# Side-chain substitutions in a nanobody designed against a bacterial coiled-coil protein

The target was a coiled coil domain-containing protein from Sulfurospirillum, possibly one domain of it. Its site lay on helices, where hydrophobic side chains sat among charged and polar ones. All structures and effects described here came from computation, and none was measured experimentally.

Target sequence: MSDKELYIQKIQSEINEWKAQIELFRAKASSATADAKISINNNIKAFEEKVEEGKAKLEELSKSTESTFDSMKKTFETKWEIIKTAIKDTTKKLNA

Starting nanobody: EVQLVESGGGLVQAGGSLRLSCVASGIPNAFQFAAWYRQPPGNERDWVATITLITKKYADSVKGRFTVSRDNAKNTLYLQMNSLEPEDTATYYCWDLLVDIWGQGTLVTVSS

Structure prediction before any mutation:
């Protein structure tokens, strides 16, 4: 399996984990106060949009040539890490 | 309309300090998940710093010298840049995850 294929598998696994985490946020929102529920749902909507954008970019990355892969990966990673951090922080905040 | 406007750039000598500001208009409570990027002349836009609800992260090249922060009352994101080096010369951009827009950028030039 190529380094590109391994990287794509890793990101796909992270996407699946995030989808599960978003469903946990949704469940937690059902028992939250009205104000907290609105905030959680707005973040859920934004995270769902970013997950879908990430899937589309991952497909573009999977079709890249070896010569363009590293550049596309670098660009992809900068926003991907922010999304990952945002989801982790939201999880910590909801479990606290 | 939603806008992000960077300011605070300028010419500074190596070793100096600058504080960049990014003001959001058209949306309340901006910068819950935000970042600073920079684009050196003739190069791609590079990540600099991220601020989320409880986390701040920095690129290795700026760690210990730059600090990201926000002021929710002013709807403003900040980047404090200390011990500036010529390699920090770039146009700096702010970005907000939830709105997913870029500002216009502010030019920082660090002379040796």

Residues are numbered sequentially along each chain, without an antibody numbering scheme. Each candidate was made from, and compared with, the best design so far, called the working design. Substitutions always refer to the binder.

## 1. Positions 54 and 97

Alanine in place of Ile54, with isoleucine in place of Leu97, made binding far less likely, by the model. Ile54 had rested against the target's Asp89 and Lys92, and Leu97 against its Phe47 and Lys50. Shortening one and rebranching the other may have loosened both patches; no reliable pose emerged.

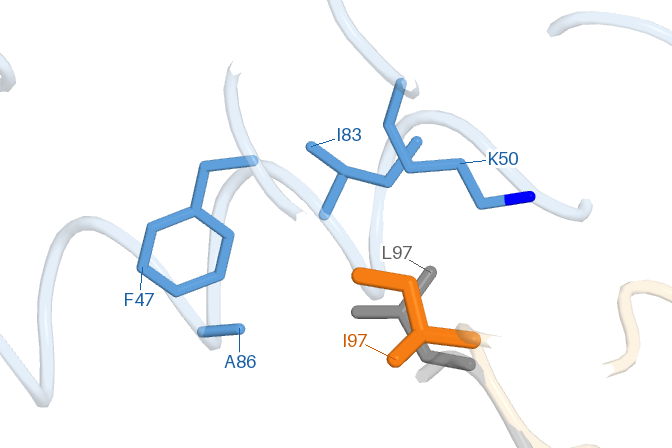
Isoleucine (new, orange) in place of Leu97 (old, gray), with target residues Phe47, Lys50, Ile83 and Ala86 in blue. Here and below, any dashes link polar atoms that lie close in one sampled model; the description keeps to bonds found in a majority of the models.

## 2. Positions 52, 53 and 55

With valine in place of Thr52, serine in place of Leu53 and isoleucine in place of Thr55, predicted binding became far less likely. Both CDR2 threonines had hydrogen-bonded to the target's Asp89. Their replacements lacked hydroxyls, which plausibly explained the uncertain placement, although Leu53 was also shortened.

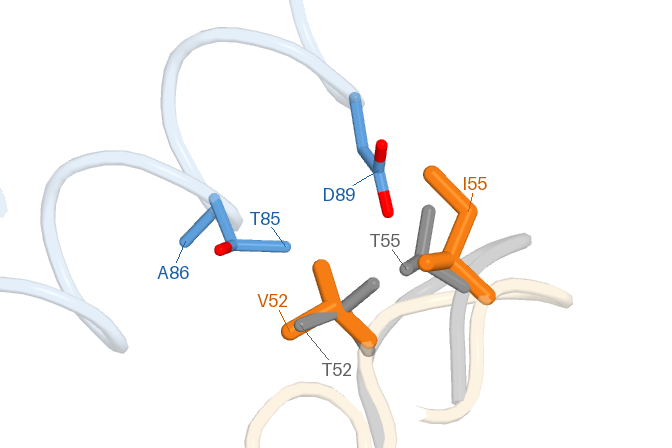
Valine and isoleucine in place of Thr52 and Thr55, overlaid on the earlier pose near target Thr85, Ala86 and Asp89.

## 3. Positions 33 and 95

Leucine in place of Phe33 and serine in place of Trp95 gave a candidate judged far less likely to bind. Phe33 had covered the target's Phe47 and Ala86, and Trp95 its Lys79 and Ile82. Removing both rings probably sacrificed much hydrophobic burial, and no dependable complex was predicted.

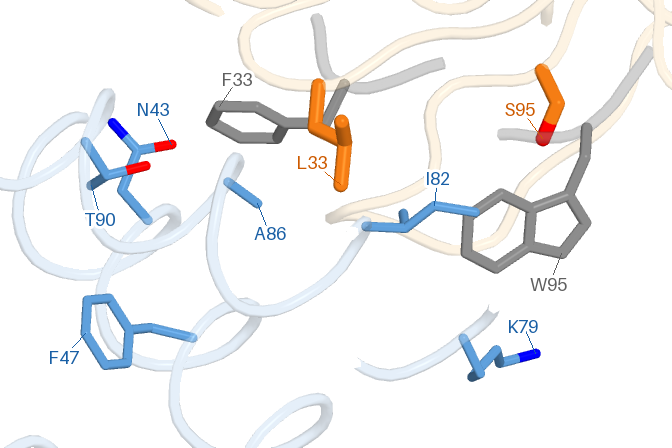
Leucine and serine in place of Phe33 and Trp95, near target Phe47, Lys79, Ile82 and Ala86.

## 4. Positions 33, 54 and 98

This candidate carried valine in place of Phe33, glutamate in place of Ile54 and phenylalanine in place of Leu98, and was less likely to bind, by the model. Its pose was unresolved. Leu98 had only grazed the target's Asn43 and Ala46, so the lost ring, or an acid near target Asp89, seemed likelier causes.

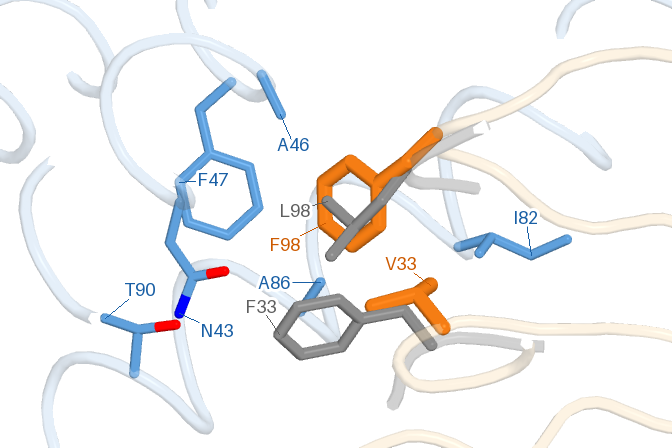
Valine and phenylalanine in place of Phe33 and Leu98, near target Asn43, Ala46, Phe47 and Ala86.

## 5. Positions 33, 97 and 100

Leucine in place of Phe33, threonine in place of Leu97 and glutamate in place of Asp100 sharply lowered the modelled likelihood of binding. Asp100 had formed salt bridges with the target's Lys50 and Lys79. Glutamate kept the charge, but both neighbours of target Phe47 shrank, perhaps explaining the unsettled pose.

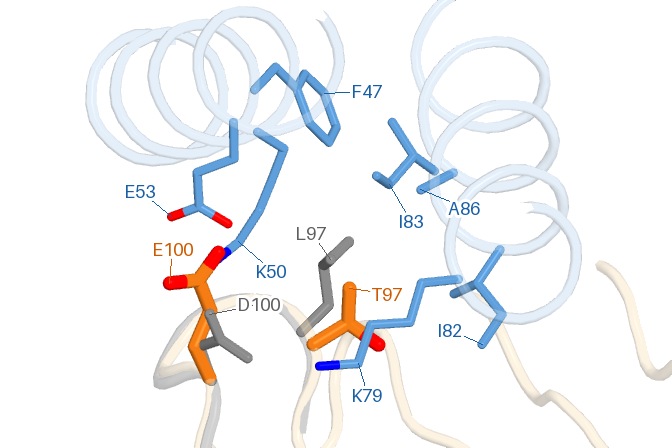
Glutamate and threonine in place of Asp100 and Leu97, overlaid on the earlier pose near target Phe47, Lys50 and Lys79.

## 6. Positions 53 and 95

Given tyrosine in place of Leu53 and histidine in place of Trp95, the nanobody was predicted to be much less likely to bind. No convincing complex formed. Histidine offered less nonpolar surface for the target's Ile82, while tyrosine may have crowded its Asp89 and Lys93, where the leucine had lain.

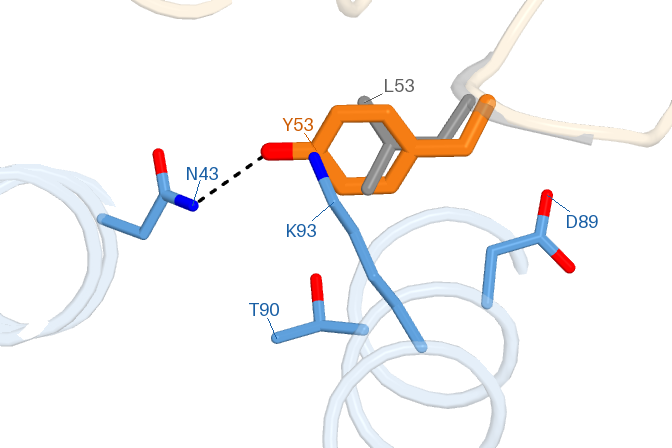
Tyrosine in place of Leu53, near target Asp89, Thr90 and Lys93.

## 7. Positions 50 and 54

Tyrosine in place of Thr50, with valine in place of Ile54, left the computed likelihood of binding about unchanged. Tyr50 kept contact with the target's Ile82 and hydrogen-bonded to its Thr85, while the binder's Lys57 lost that bond. Val54 retained the backbone bond to target Asp89 but missed Lys92. Gains and losses apparently balanced, and the starting design was kept.

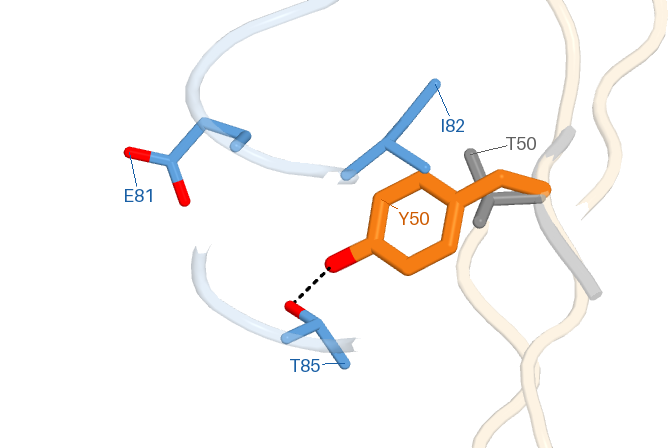
Tyrosine in place of Thr50, near target Glu81, Ile82 and Thr85.

## 8. Positions 50 and 100

Arginine in place of Thr50 and leucine in place of Asp100 made the candidate far less likely to bind, by the model, which could not place it reliably. Leucine could form no salt bridges with the target's lysines, and arginine probably brought charge near its hydrophobic Ile82.

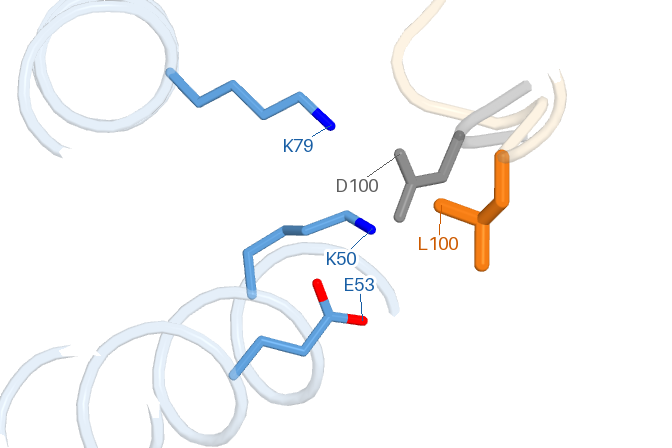
Leucine in place of Asp100, overlaid on the earlier pose near target Lys50, Glu53 and Lys79.

## 9. Positions 50 and 100

With glycine in place of Thr50 and glutamine in place of Asp100, modelled binding was again far less likely. The pose remained indeterminate. Glutamine was polar but uncharged, suggesting that the charge mattered, although glycine also removed a side chain that had touched the target's Ile82.

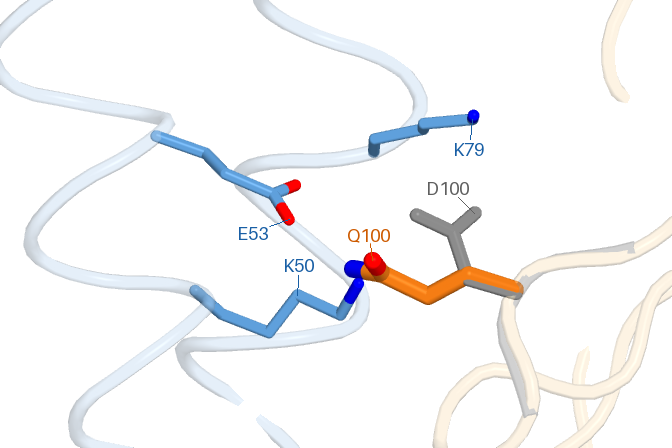
Glutamine in place of Asp100, overlaid on the earlier pose near target Lys50, Glu53 and Lys79.

## 10. Positions 54 and 57

Aspartate in place of both Ile54 and Lys57 produced a steep fall in the predicted chance of binding. The original residues had hydrogen-bonded to the target's Asp89 and Thr85, respectively. Added negative charge may have repelled Asp89, and no trustworthy arrangement was found.

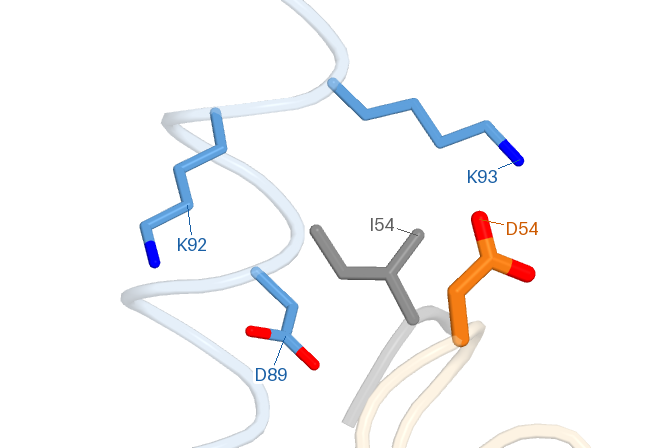
Aspartate in place of Ile54, overlaid on the earlier pose near target Asp89, Lys92 and Lys93.

## 11. Positions 50 and 99

Serine in place of Thr50 and threonine in place of Val99 made binding more likely, by the model, and became part of the working design. Ser50 still touched the target's Ile82, while position 99 had no stable contact before or after. The binder's Thr52 newly reached target Ala86, Leu97 reached Ile82, and the Leu53 backbone bonded to Asp89, suggesting a closer overall fit.

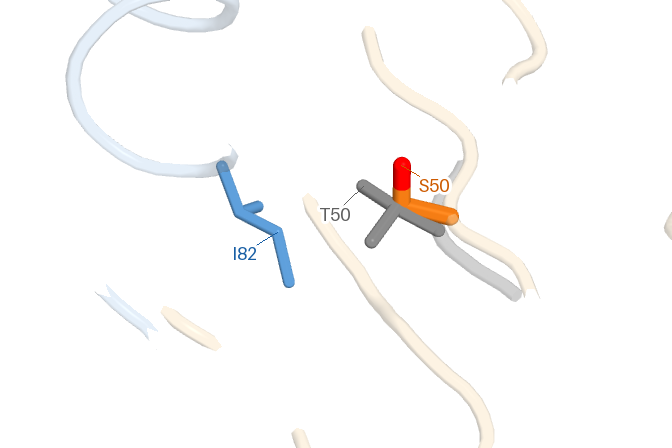
Serine in place of Thr50, beside target Ile82.

## 12. Positions 55 and 97

Lysine in place of Thr55, together with serine in place of Leu97, left the candidate far less likely to bind in the prediction. Leu97 had lain against the target's Lys50, Ile82 and Ile83, a surface that serine probably could not cover. The Thr55 hydroxyl also disappeared, and the pose was undefined.

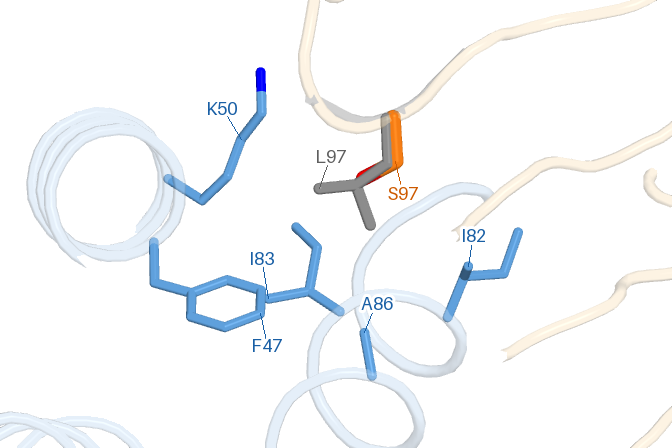
Serine in place of Leu97, overlaid on the earlier pose near target Lys50, Ile82 and Ile83.

## 13. Positions 52 and 55

For valine in place of Thr52 and arginine in place of Thr55, the model found binding far less likely. It offered no secure pose. Although arginine could in principle pair with the target's Asp89, its charge apparently did not compensate for losing two short hydrogen-bond donors.

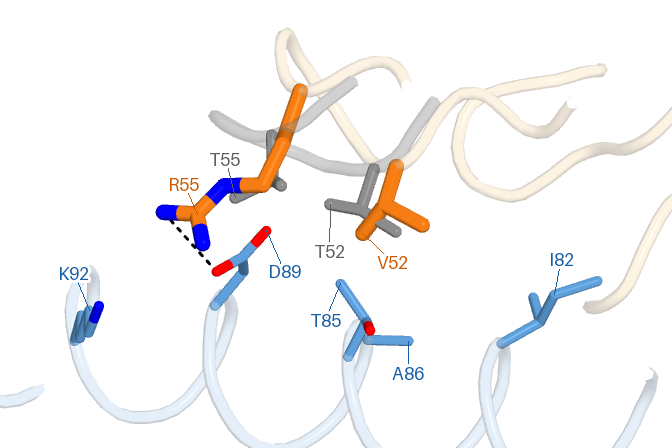
Valine and arginine in place of Thr52 and Thr55, near target Thr85, Ala86 and Asp89.

## 14. Positions 30 and 31

Glycine in place of Ala30 and leucine in place of Phe31 raised the modelled likelihood of binding, and both were carried forward. Neither CDR1 position touched the target consistently, so the effect was presumably indirect. The binder's Tyr37 gained a hydrogen bond to target Thr78, and the Leu97 backbone one to Lys50. Meanwhile Asp100 lost its salt bridge to target Lys50, and Leu53 its backbone bond to Asp89.

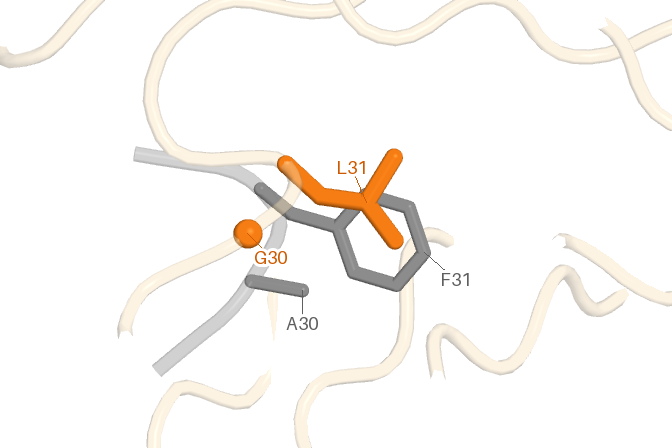
Glycine and leucine in place of Ala30 and Phe31, with no target residue close enough to be drawn.

## 15. Positions 33, 52 and 55

With tyrosine in place of Phe33, asparagine in place of Thr52 and lysine in place of Thr55, the candidate was far less likely to bind, by the model. Tyr33 added a hydrogen bond to the target's Thr90, and Lys55 a salt bridge to its Asp89. However, positions 52 and 55 no longer touched target Thr85, and the backbone bonds from 54 and 55 to Asp89 vanished. The loop's close fit seemed to matter more than the new pairings.

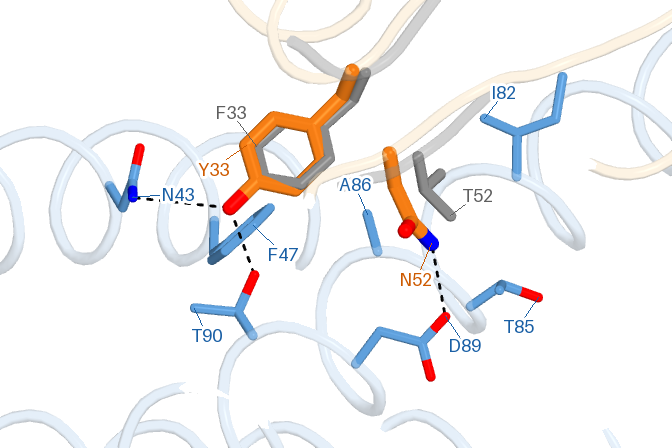
Tyrosine and asparagine in place of Phe33 and Thr52, near target Phe47, Ala86, Asp89 and Thr90.

## 16. Positions 55 and 97

Glutamate in place of Thr55 and isoleucine in place of Leu97 greatly reduced the computed chance of binding. No credible pose remained. Glutamate would have faced the like-charged target Asp89, and isoleucine's earlier branching may have fitted poorly against the target's Ile82 and Ile83.

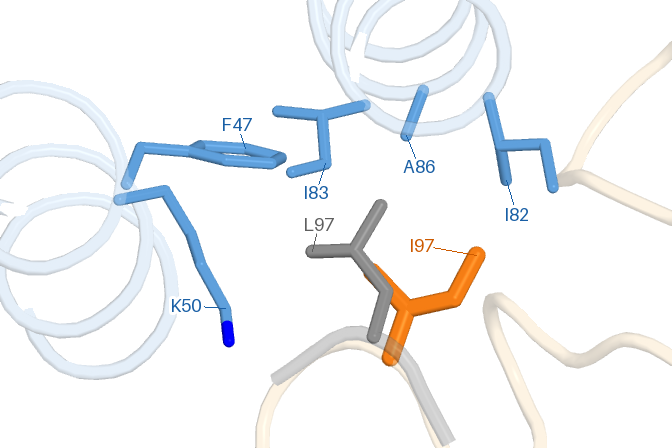
Isoleucine in place of Leu97, near target Phe47, Lys50, Ile82 and Ile83.

## 17. Positions 28, 56 and 98

Isoleucine in place of both Pro28 and Lys56, with asparagine in place of Leu98, gave a candidate more likely to bind, by the model. It became the working design. Asn98 kept the leucine's contact with target Ala46 and added hydrogen bonds to Asn42 and Asn43, amides well suited to its own. Ile28 newly touched target Asn42, and the binder's Asn29 bonded to Ser39 and Asn43. Position 56 still made no lasting contact. The extended interface probably helped, although no substitution was isolated.

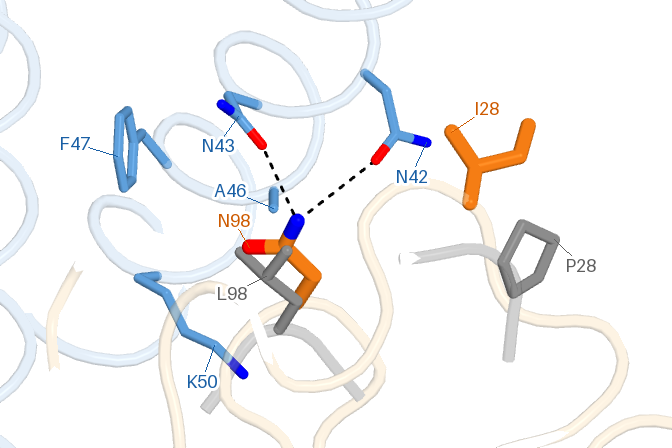
Asparagine and isoleucine in place of Leu98 and Pro28, near target Asn42, Asn43 and Ala46.

## 18. Positions 33 and 54

Tyrosine in place of both Phe33 and Ile54 made predicted binding far less likely. Tyr33 hydrogen-bonded to the target's Thr90, and Tyr54 additionally reached its Lys93. Yet the binder's Asn98 lost its bond to target Asn42, and Asn29 its snug contact with Ser39. These small changes did not clearly explain so large a decline.

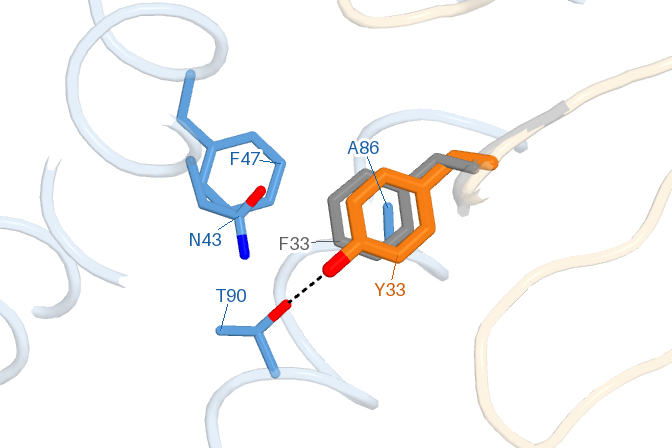
Tyrosine in place of Phe33, near target Asn43, Phe47, Ala86 and Thr90.

## The resulting design and what the predictions favored

Candidate 17 was the best overall, carrying Ile28, Gly30, Leu31, Ser50, Ile56, Asn98 and Thr99. By the model it was far more likely to bind than the starting nanobody, although its interface was predicted with only moderate confidence.

Final nanobody: EVQLVESGGGLVQAGGSLRLSCVASGIINGLQFAAWYRQPPGNERDWVASITLITIKYADSVKGRFTVSRDNAKNTLYLQMNSLEPEDTATYYCWDLNTDIWGQGTLVTVSS

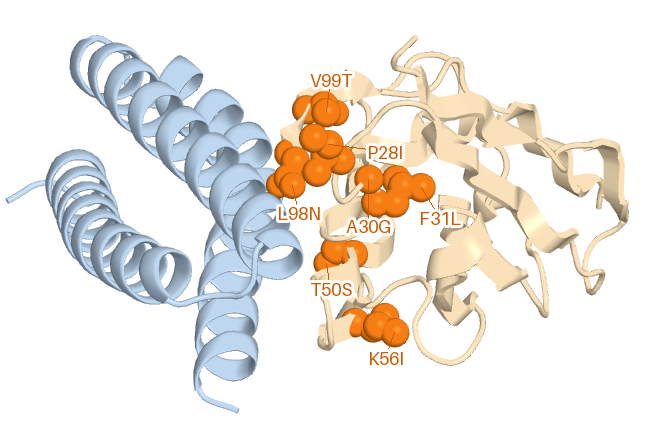
The final complex, with the target pale blue, the binder pale orange and side chains differing from the start as orange spheres.

Because substitutions always came in groups, these preferences remained inferences. The predictions favored a hydrophobic centre, with the binder's Phe33, Trp95 and Leu97 covering the target's Phe47, Ile82, Ile83 and Ala86. Around target Asp89, they favored threonines at binder positions 52 and 55, flanking a branched aliphatic residue at 54. They also favored aspartate at binder position 100 opposite target Lys79, and asparagines at 29 and 98 facing the target's Ser39, Asn42 and Asn43. Binder position 50 accepted serine or tyrosine.

The predictions argued against shrinking the hydrophobic centre, adding a hydroxyl to Phe33, rebranching Leu97, neutralizing Asp100, replacing the paired threonines or bringing acidic side chains near the target's Asp89.